Antibody variants against a bacterial DUF1858 domain-containing protein

The starting design was an antibody Fv that sat across helices and loops of a bacterial DUF1858 domain-containing protein, touching it with both chains. All structures and outcomes described here were computed, by predicting each complex and assessing its interface, and none was measured.

Target sequence: MTEAEIRGSTTIVELLKRYPDGRAARLMSDLNWACAHCGGAFHEPLTMAAKRHARDPMAVLHAFRALEQGGPSPDQVEAARRMVE

Starting design: VH: QITLKESGPTLVKPTQTLTLTCTVSGFSLTGSYVNWIRQPPGKALEWLGVIFGDGGTGYNAAFMSRLTITKDNSKNQVVLTMNNMDPVDTATYYCARDEFLGDSSVFGYWGQGTLVTVSS VL: DIQMTQSPSSLSASVGDRVTITCKASQDISSFLAWYQQKPGKAPKLLIYDASSRHTGVPDRFSGSGYGTDFTFTISSLQPEDIATYFCQQTLDLHSTFGQGTKLEIK

Predicted starting complex, target first:
């Protein structure tokens, strides 16, 4: 683990700035977060964004943390996309 | 310094609508999330709902038919409206701001609470 | 809804004792668990977040541990000012739920 590890308190805009090659934006699109409300959510913490989209915050964290290692895997994307109650 | 303070009536009759105001200081409502949480006497805390920085809301499903949370960013006020009050709704009502720590969103900042009694 | 079950519901201990309170979640909540202290007539005070991290200004005698469904809160050496009700909160869901609390008294 590095001191730059993505945390639940990492904001959406920080994620986008950290990965200028577009991998974070692509993952957000894969999670169906590219909807009309995302413009106002740039300053939202990652795990709050997950909760607000009815997603499992830990699964979302795992998916975004995998970006540094060439992931996430398809299974990680599916786990992060699954709606929770 | 961050503060929240609940204000409104302390006695409400059954079937009436409760309106409580949370007045905040030391932070902006556009960048923060404010929750309403209640505690019936001697019982567990019960989350009612949240208003997000952009004005979107989330509600406890058990209350969503009679609960509305609104805010005025320029007045630093968050307002709880709860219709059709019943004696079982007697509780101390708190407003609380999310604090984002590590991986969690927790309630780091609380108002003092206001006891609302619902009786005829 | 994720149910949080605390034990014991009340506890009596002497100054200097080690106090342990447990909290069980009805499903895996990873480390999304917080502990609060609430004194009579007061709002709750956050003590622990992420299951084991102390909030700023919280004395070292307060600690938390656990992952998944089983969590433990410990006061290593009980002080007179620790008389309060302690409760856990799951922070996994937007609809947070709380344990019913453990009332701690001094013998």
């Amino acid at each position: 683990m590095t001191e730059a590890e993505i945390r639940g308190s990492t904001t959406i805009v920080e994620l986008l700035k950290r990965y200028p090659d577009g991998r974070a934006a692509r993952l957000m699109s894969d999670l169906n977060w590219a909807c009309a409300h995302c413009g106002g959510a740039f300053h939202e913490p990652l795990t709050m964004a997950a909760k607000r989209h009815a997603r499992d915050p830990m699964a979302v964290l795992h998916a975004f943390r995998a970006l540094e290692q060439g992931g996430p895997s398809p299974d990680q994307v599916e786990a992060a996309r699954r709606m929770v109650e | 310094q961050i503060t929240l303070k609940e204000s409104g009536p302390t006695l409400v009759k059954p079937t009436q609508t409760l309106t409580l105001t949370c007045t905040v200081s030391g932070f902006s409502l556009t960048g923060s999330y404010v929750n309403w949480i209640r505690q019936p006497p001697g019982k567990a805390l019960e989350w009612l709902g949240v208003i997000f920085g952009d004005g979107g809301t989330g509600y406890n499903a058990a209350f969503m038919s009679r609960l509305t949370i609104t805010k005025d960013n320029s007045k630093n006020q968050v307002v709880l409206t709860m219709n059709n009050m019943d004696p079982v709704d007697t509780a101390t009502y708190y407003c609380a701001r999310d604090e984002f720590l590590g991986d969690s969103s927790v309630f780091g900042y609380w108002g003092q609470g206001t006891l609302v009694t619902v009786s005829s | 809804d994720i149910q949080m079950t605390q034990s014991p519901s009340s506890l009596s201990a002497s100054v200097g004792d080690r106090v342990t309170i447990t909290c069980k979640a009805s499903q895996d909540i990873s480390s999304f668990l917080a502990w609060y202290q609430q004194k009579p007539g007061k709002a709750p005070k956050l003590l622990i977040y992420d299951a084991s991290s102390r909030h700023t200004g919280v004395p070292d005698r307060f600690s938390g541990s656990g992952y998944g469904t089983d969590f433990t809160f410990t006061i290593s050496s009980l002080q007179p000012e620790d008389i309060a009700t302690y409760f856990c909160q799951q922070t996994l869901d937007l609809h947070s739920t709380f344990g019913q609390g453990t009332k701690l008294e001094i013998k």

Binder residues carry H: for the heavy chain or L: for the light chain, and target residues have no prefix. Numbering is sequential along each chain and follows no antibody scheme.

In CDR-H3, H:D103 formed salt bridges with R7 and R65, H:G102 hydrogen-bonded to G8 and S9, and H:F100 lay against P45 and M48. H:Y33 met E44 and M48, while H:F52 and H:D54 engaged R52. On the light chain, L:D50 paired with R7, the L:T91 backbone bonded to K51, and L:F32 and L:L92 covered P57.

Trial 1 made the change H:Y33->M in CDR-H1, where tyrosine hydrogen-bonded to E44 and rested on E44 and M48. The modelled interface held level, and the starting design remained the incumbent, the best so far. Methionine lay against P45 and M48, and H:F52 and L:L94 also reached M48, so nonpolar packing may have offset the missing bond.

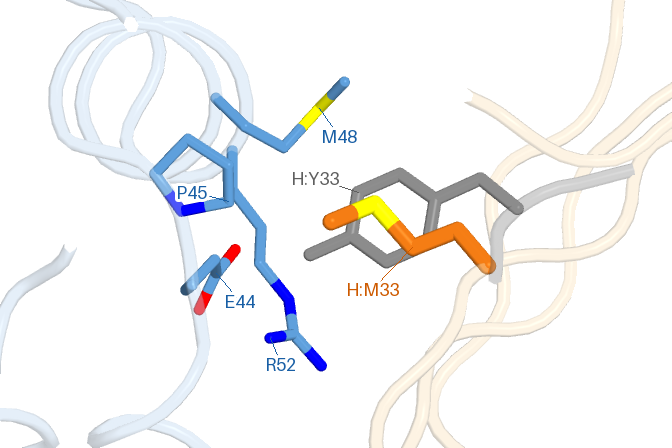
H:Y33->M, with the old side chain gray, the new one orange, and target residues E44, P45, M48 and R52 blue. Only one of the repeated predictions is pictured each time, with dashes for its possible hydrogen bonds; the text follows the consensus of the predictions, so the two can differ.

Trial 2 tried H:S105->W, replacing a CDR-H3 serine that only grazed M48 and K51. The predicted loss was large. No reliable pose emerged, so crowding by the indole ring is only a plausible explanation.

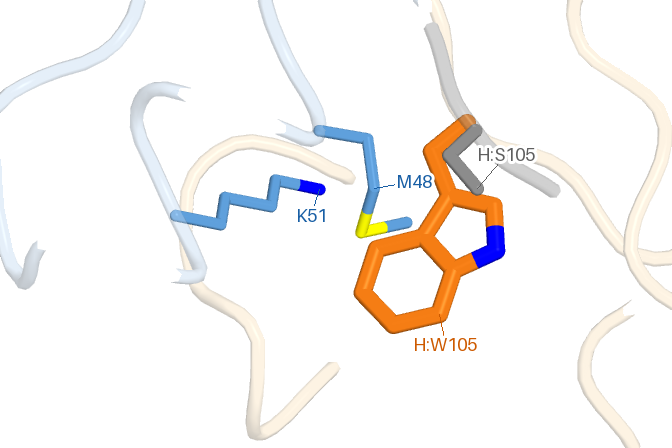
H:S105->W beside target residues M48 and K51.

Trial 3 introduced L:D93->T in CDR-L3, where aspartate made faint contact with K51. The modelled interface improved greatly, and this variant became the incumbent on which the following trials were built. Threonine only brushed K51, V84 and E85, but H:Y33 gained packing against P45, H:F52 against M48 and H:F100 against T47. Removing a negative charge near E85 may have eased repulsion and let the Fv settle closer.

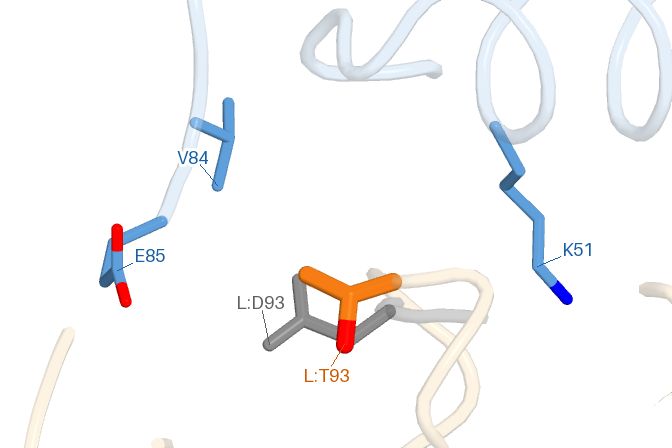
L:D93->T with target residues K51, V84 and E85.

Trial 4 applied H:S105->W to the new incumbent, in which serine lightly touched T47, M48 and K51. The modelled interface deteriorated sharply. Tryptophan pressed against P45, T47 and M48 and hydrogen-bonded to T47, but H:Y33 lost P45, H:F100 lost T47 and L:S30 lost M58. The large ring apparently made its contacts by displacing others.

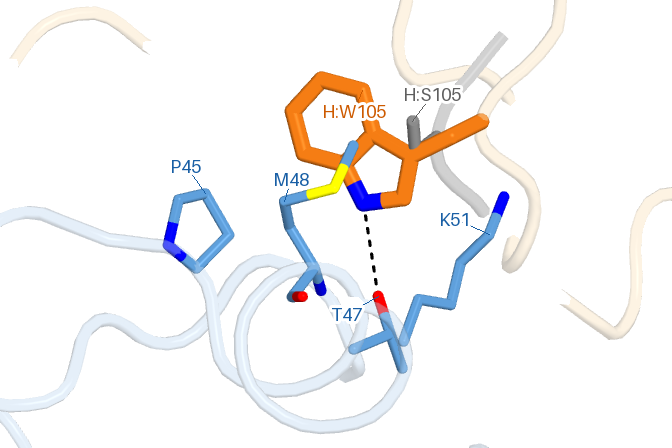
H:S105->W among target residues P45, T47, M48 and K51.

Trial 5 made H:F100->P in CDR-H3, removing a ring that spanned S9, P45, T47 and M48. The prediction was essentially unchanged, and the incumbent stayed. Proline kept only S9 and P45. Its stiffening of the loop may have compensated for the smaller footprint.

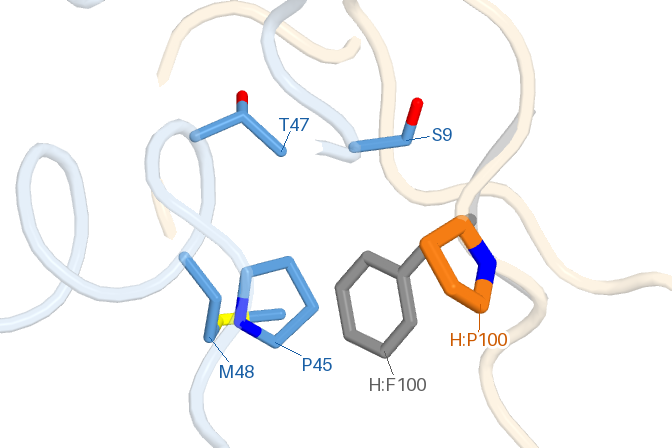
H:F100->P with target residues S9, P45, T47 and M48.

Trial 6 tested L:S30->M in CDR-L1, where serine sat against M58. A large predicted loss followed. Methionine also sat against M58, so the contacts do not explain the result.

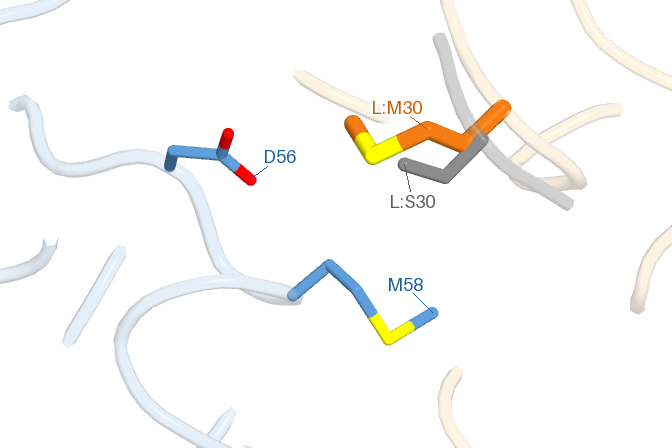
L:S30->M near target residues D56 and M58.

Trial 7 introduced H:D98->M at the base of CDR-H3, where aspartate scarcely reached M48. The modelled interface deteriorated greatly. Methionine packed against M48, as did L:L94, and L:L92 reached M58, but the heavy-chain packing gained in trial 3 disappeared. The aspartate may have mattered more for the shape of the loop than for direct contact.

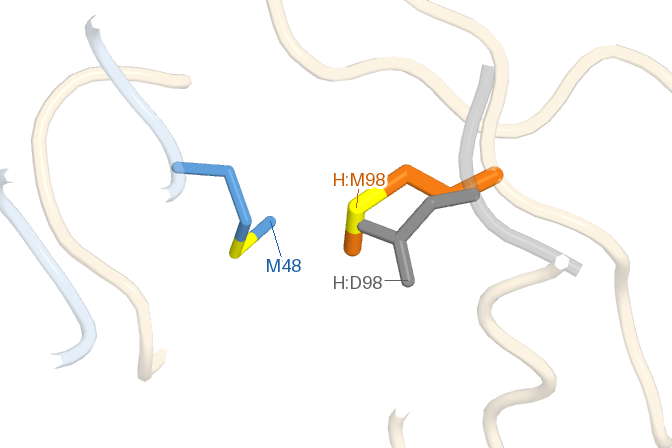
H:D98->M beside target residue M48.

Trial 8 made H:Y33->K, replacing the tyrosine that bonded to E44 and lay across E44, P45 and M48. The result was a large predicted loss. Lysine kept only M48 and formed no salt bridge with E44, while H:F100 lost T47 and M48 and H:G102 lost its bond to G8. Since methionine had been tolerated in the starting design, the likely problem was a charge on a largely nonpolar patch.

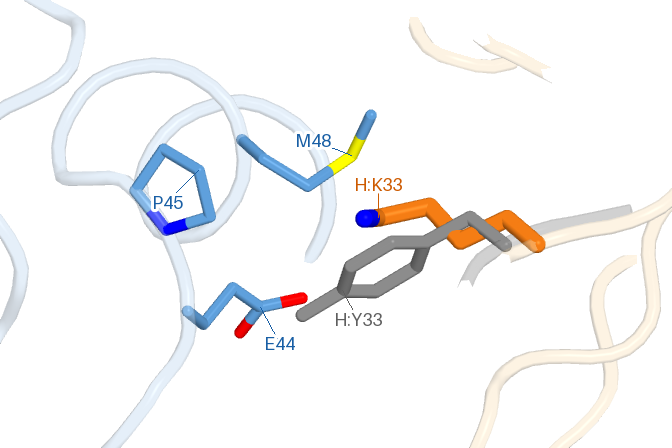
H:Y33->K with target residues E44, P45 and M48.

Trial 9 tried L:T91->W in CDR-L3, where the threonine backbone hydrogen-bonded to K51. The modelled interface deteriorated. Tryptophan merely skimmed T47 and K51, and the bond was gone, suggesting that the bulky side chain had pushed the backbone or the lysine out of position.

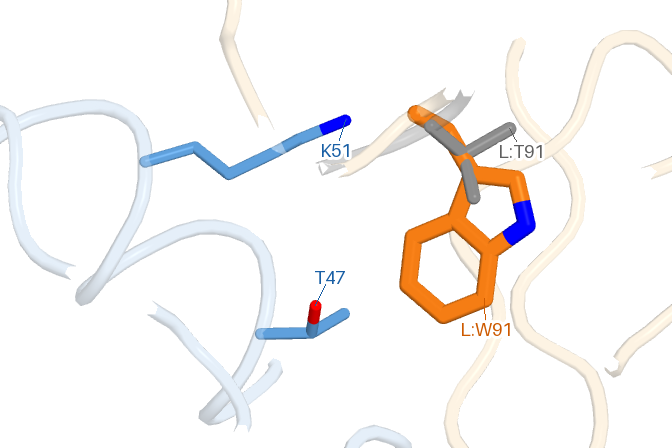
L:T91->W near target residues T47 and K51.

Trial 10 tested L:F32->T in CDR-L1, where phenylalanine covered P57 and M58. There was no clear predicted gain or loss, and the change was not kept. Threonine retained M58, and L:L92 picked up D56 and V84, while H:G102 lost its bonds to S9 and L:S30 lost M58. These shifts seem to have roughly cancelled.

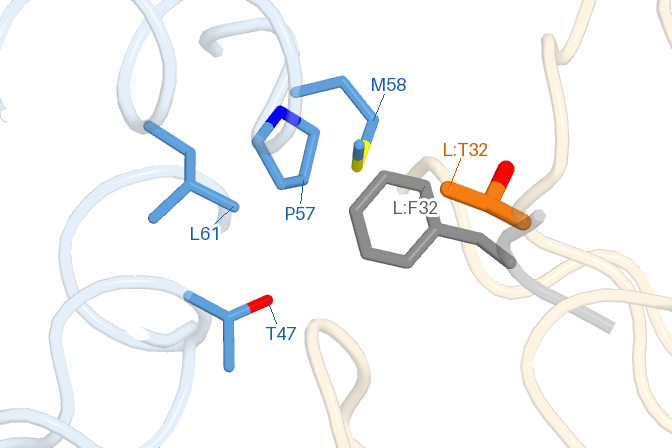
L:F32->T with target residues T47, P57, M58 and L61.

Trial 11 made H:D103->Q. The aspartate bridged R7 and R65, hydrogen-bonded to the G8 backbone, touched L61 and bonded to T47 through its own backbone. The predicted loss was large. Glutamine kept T47 and L61, reached M58 and hydrogen-bonded to R65, and the H:S105 backbone gained a bond to K51. However, the salt bridges and the G8 bond vanished, as did the bonds from H:G102 to S9. A neutral amide probably could not replace a negative charge between arginines.

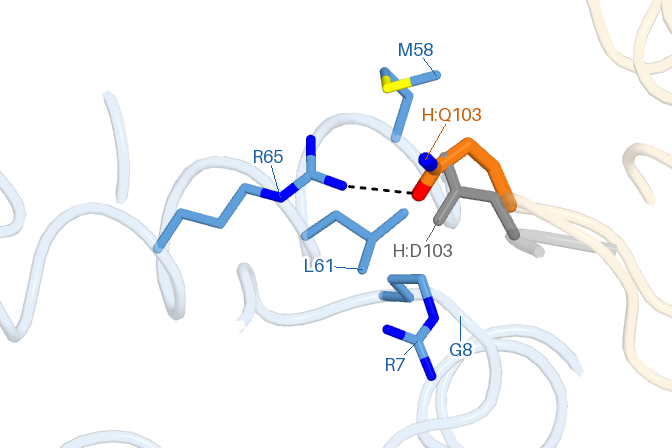
H:D103->Q among target residues R7, G8, M58, L61 and R65.

Trial 12 introduced L:L94->D in CDR-L3, where leucine lay against K51. This brought a large predicted loss, and the complex could not be placed with confidence. Although an acid can pair with the tip of a lysine, this position may instead need nonpolar contact with its hydrocarbon stem.

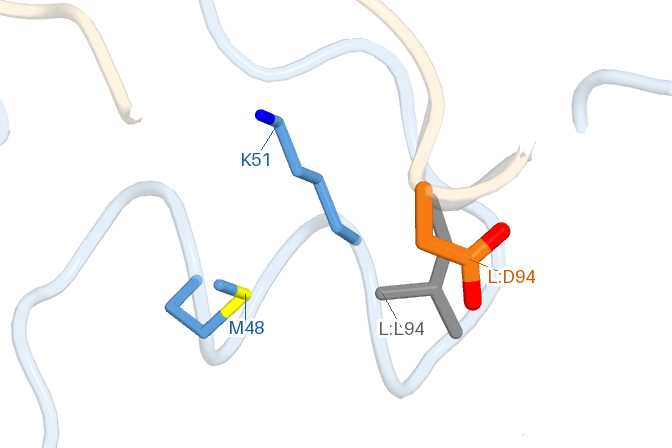
L:L94->D beside target residues M48 and K51.

Trial 13 tried H:D98->G, removing the side chain that grazed M48. The modelled interface deteriorated severely. Glycine made no consistent target contact, and H:F100 lost T47, H:G102 its bond to G8, and L:S30 its contact with M58. Such scattered losses were consistent with a less well supported CDR-H3.

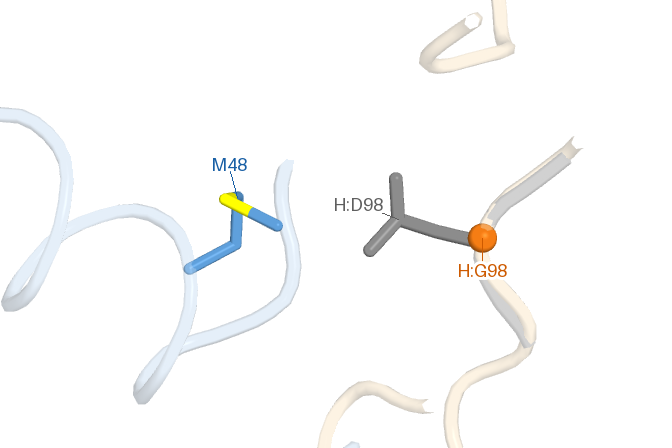
H:D98->G near target residue M48.

Trial 14 made H:G102->A, at the glycine whose backbone paired with those of G8 and S9. A large predicted loss resulted, with no dependable pose to inspect. So close an approach may leave no room for a methyl group, or may require backbone angles that favor glycine.

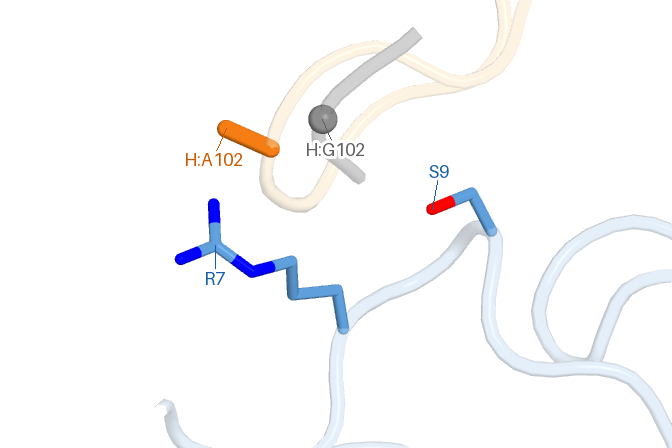
H:G102->A with target residues R7 and S9.

Trial 15 tested H:D98->N, exchanging the aspartate at the fringe of M48 for its amide. The modelled interface deteriorated sharply. Asparagine still brushed M48, but H:F52 lost M48 and H:F100 lost T47. With methionine, glycine and this close match in shape all faring badly, the carboxylate itself probably helped organize the loop.

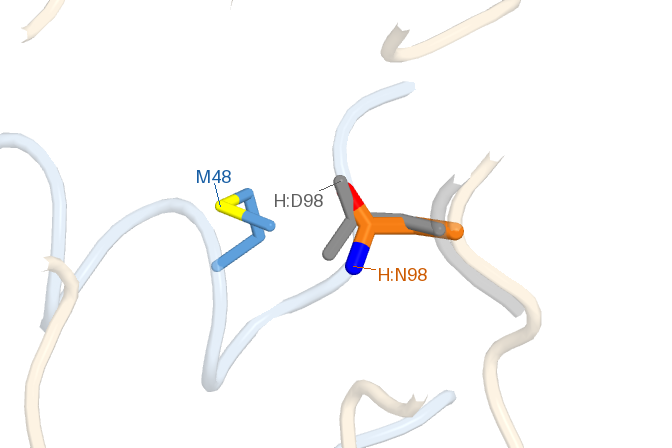
H:D98->N beside target residue M48.

Trial 16 introduced H:Y33->F, removing the hydroxyl from the tyrosine that bonded to E44 and covered E44, P45 and M48. The modelled interface was about as good as before, and the incumbent stood. Phenylalanine kept all the packing without the bond. Taken with methionine and lysine, this suggested that uncharged, hydrophobic bulk was what counted here.

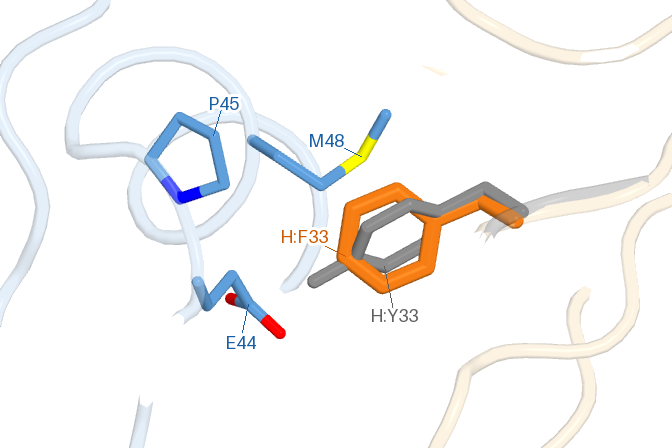
H:Y33->F with target residues E44, P45 and M48.

Trial 17 tried H:S105->Q at the serine that lightly touched T47, M48 and K51. The outcome was a predicted loss. Glutamine hydrogen-bonded to T47 and K51 and lay against T47 and M48, and H:D103 gained packing against G8, but H:F100 lost S9 and T47 and H:G102 lost its bond to G8. As with tryptophan, though less severely, a larger side chain seemed to unseat its neighbors.

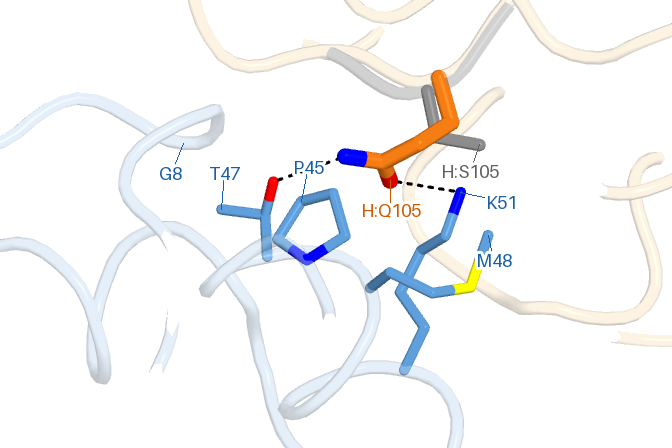
H:S105->Q among target residues G8, P45, T47, M48 and K51.

Trial 18 made H:G53->A in CDR-H2, where glycine had no lasting contact with the target. The modelled interface improved, and the variant became the incumbent. Alanine had no lasting contact either, so any benefit was presumably indirect, perhaps from steadying the loop that presented H:F52 and H:D54 to R52.

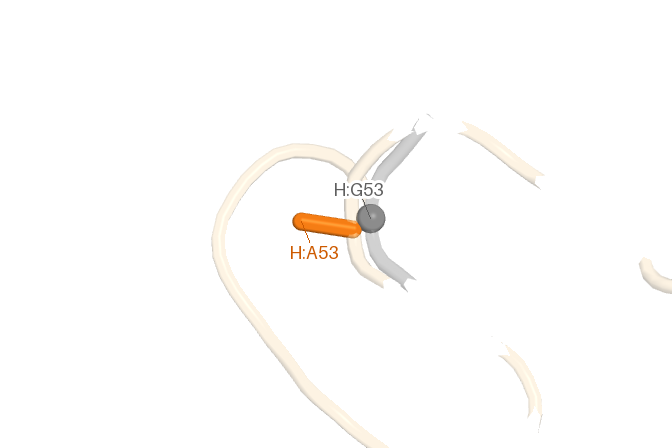
H:G53->A, with no target residue close enough to be drawn.

The best design overall carried L:D93->T and H:G53->A. Its interface was confidently modelled and represented a large predicted gain over the start.

Final design: VH: QITLKESGPTLVKPTQTLTLTCTVSGFSLTGSYVNWIRQPPGKALEWLGVIFADGGTGYNAAFMSRLTITKDNSKNQVVLTMNNMDPVDTATYYCARDEFLGDSSVFGYWGQGTLVTVSS VL: DIQMTQSPSSLSASVGDRVTITCKASQDISSFLAWYQQKPGKAPKLLIYDASSRHTGVPDRFSGSGYGTDFTFTISSLQPEDIATYFCQQTLTLHSTFGQGTKLEIK

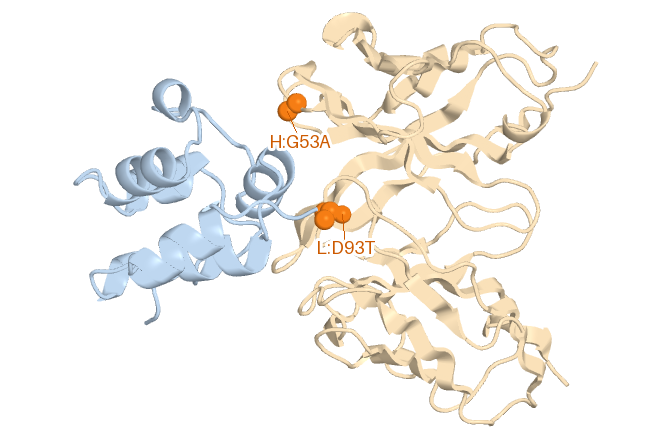
The whole final complex, with the target pale blue, the binder pale orange and the side chains that differ from the start as orange spheres.

Against this target, the predictions favored a CDR-H3 with an acid at H:103 between R7 and R65, glycine at H:102 against G8 and S9, aspartate at H:98 and a small side chain at H:105. Around P45 and M48 they favored an aromatic or nonpolar residue at H:33, with phenylalanine or proline at H:100. Near K51 they preferred leucine to an acid at L:94, threonine to tryptophan at L:91, and threonine to aspartate at L:93. Serine was preferred at L:30 and alanine at H:53, while L:32 accepted phenylalanine or threonine. The salt bridges from H:D54 to R52 and from L:D50 to R7 persisted, though neither position was varied. The predictions argued against charge on the nonpolar contacts, against neutralizing H:D98 or H:D103, and against larger side chains that gained contacts of their own at the expense of the rest of CDR-H3.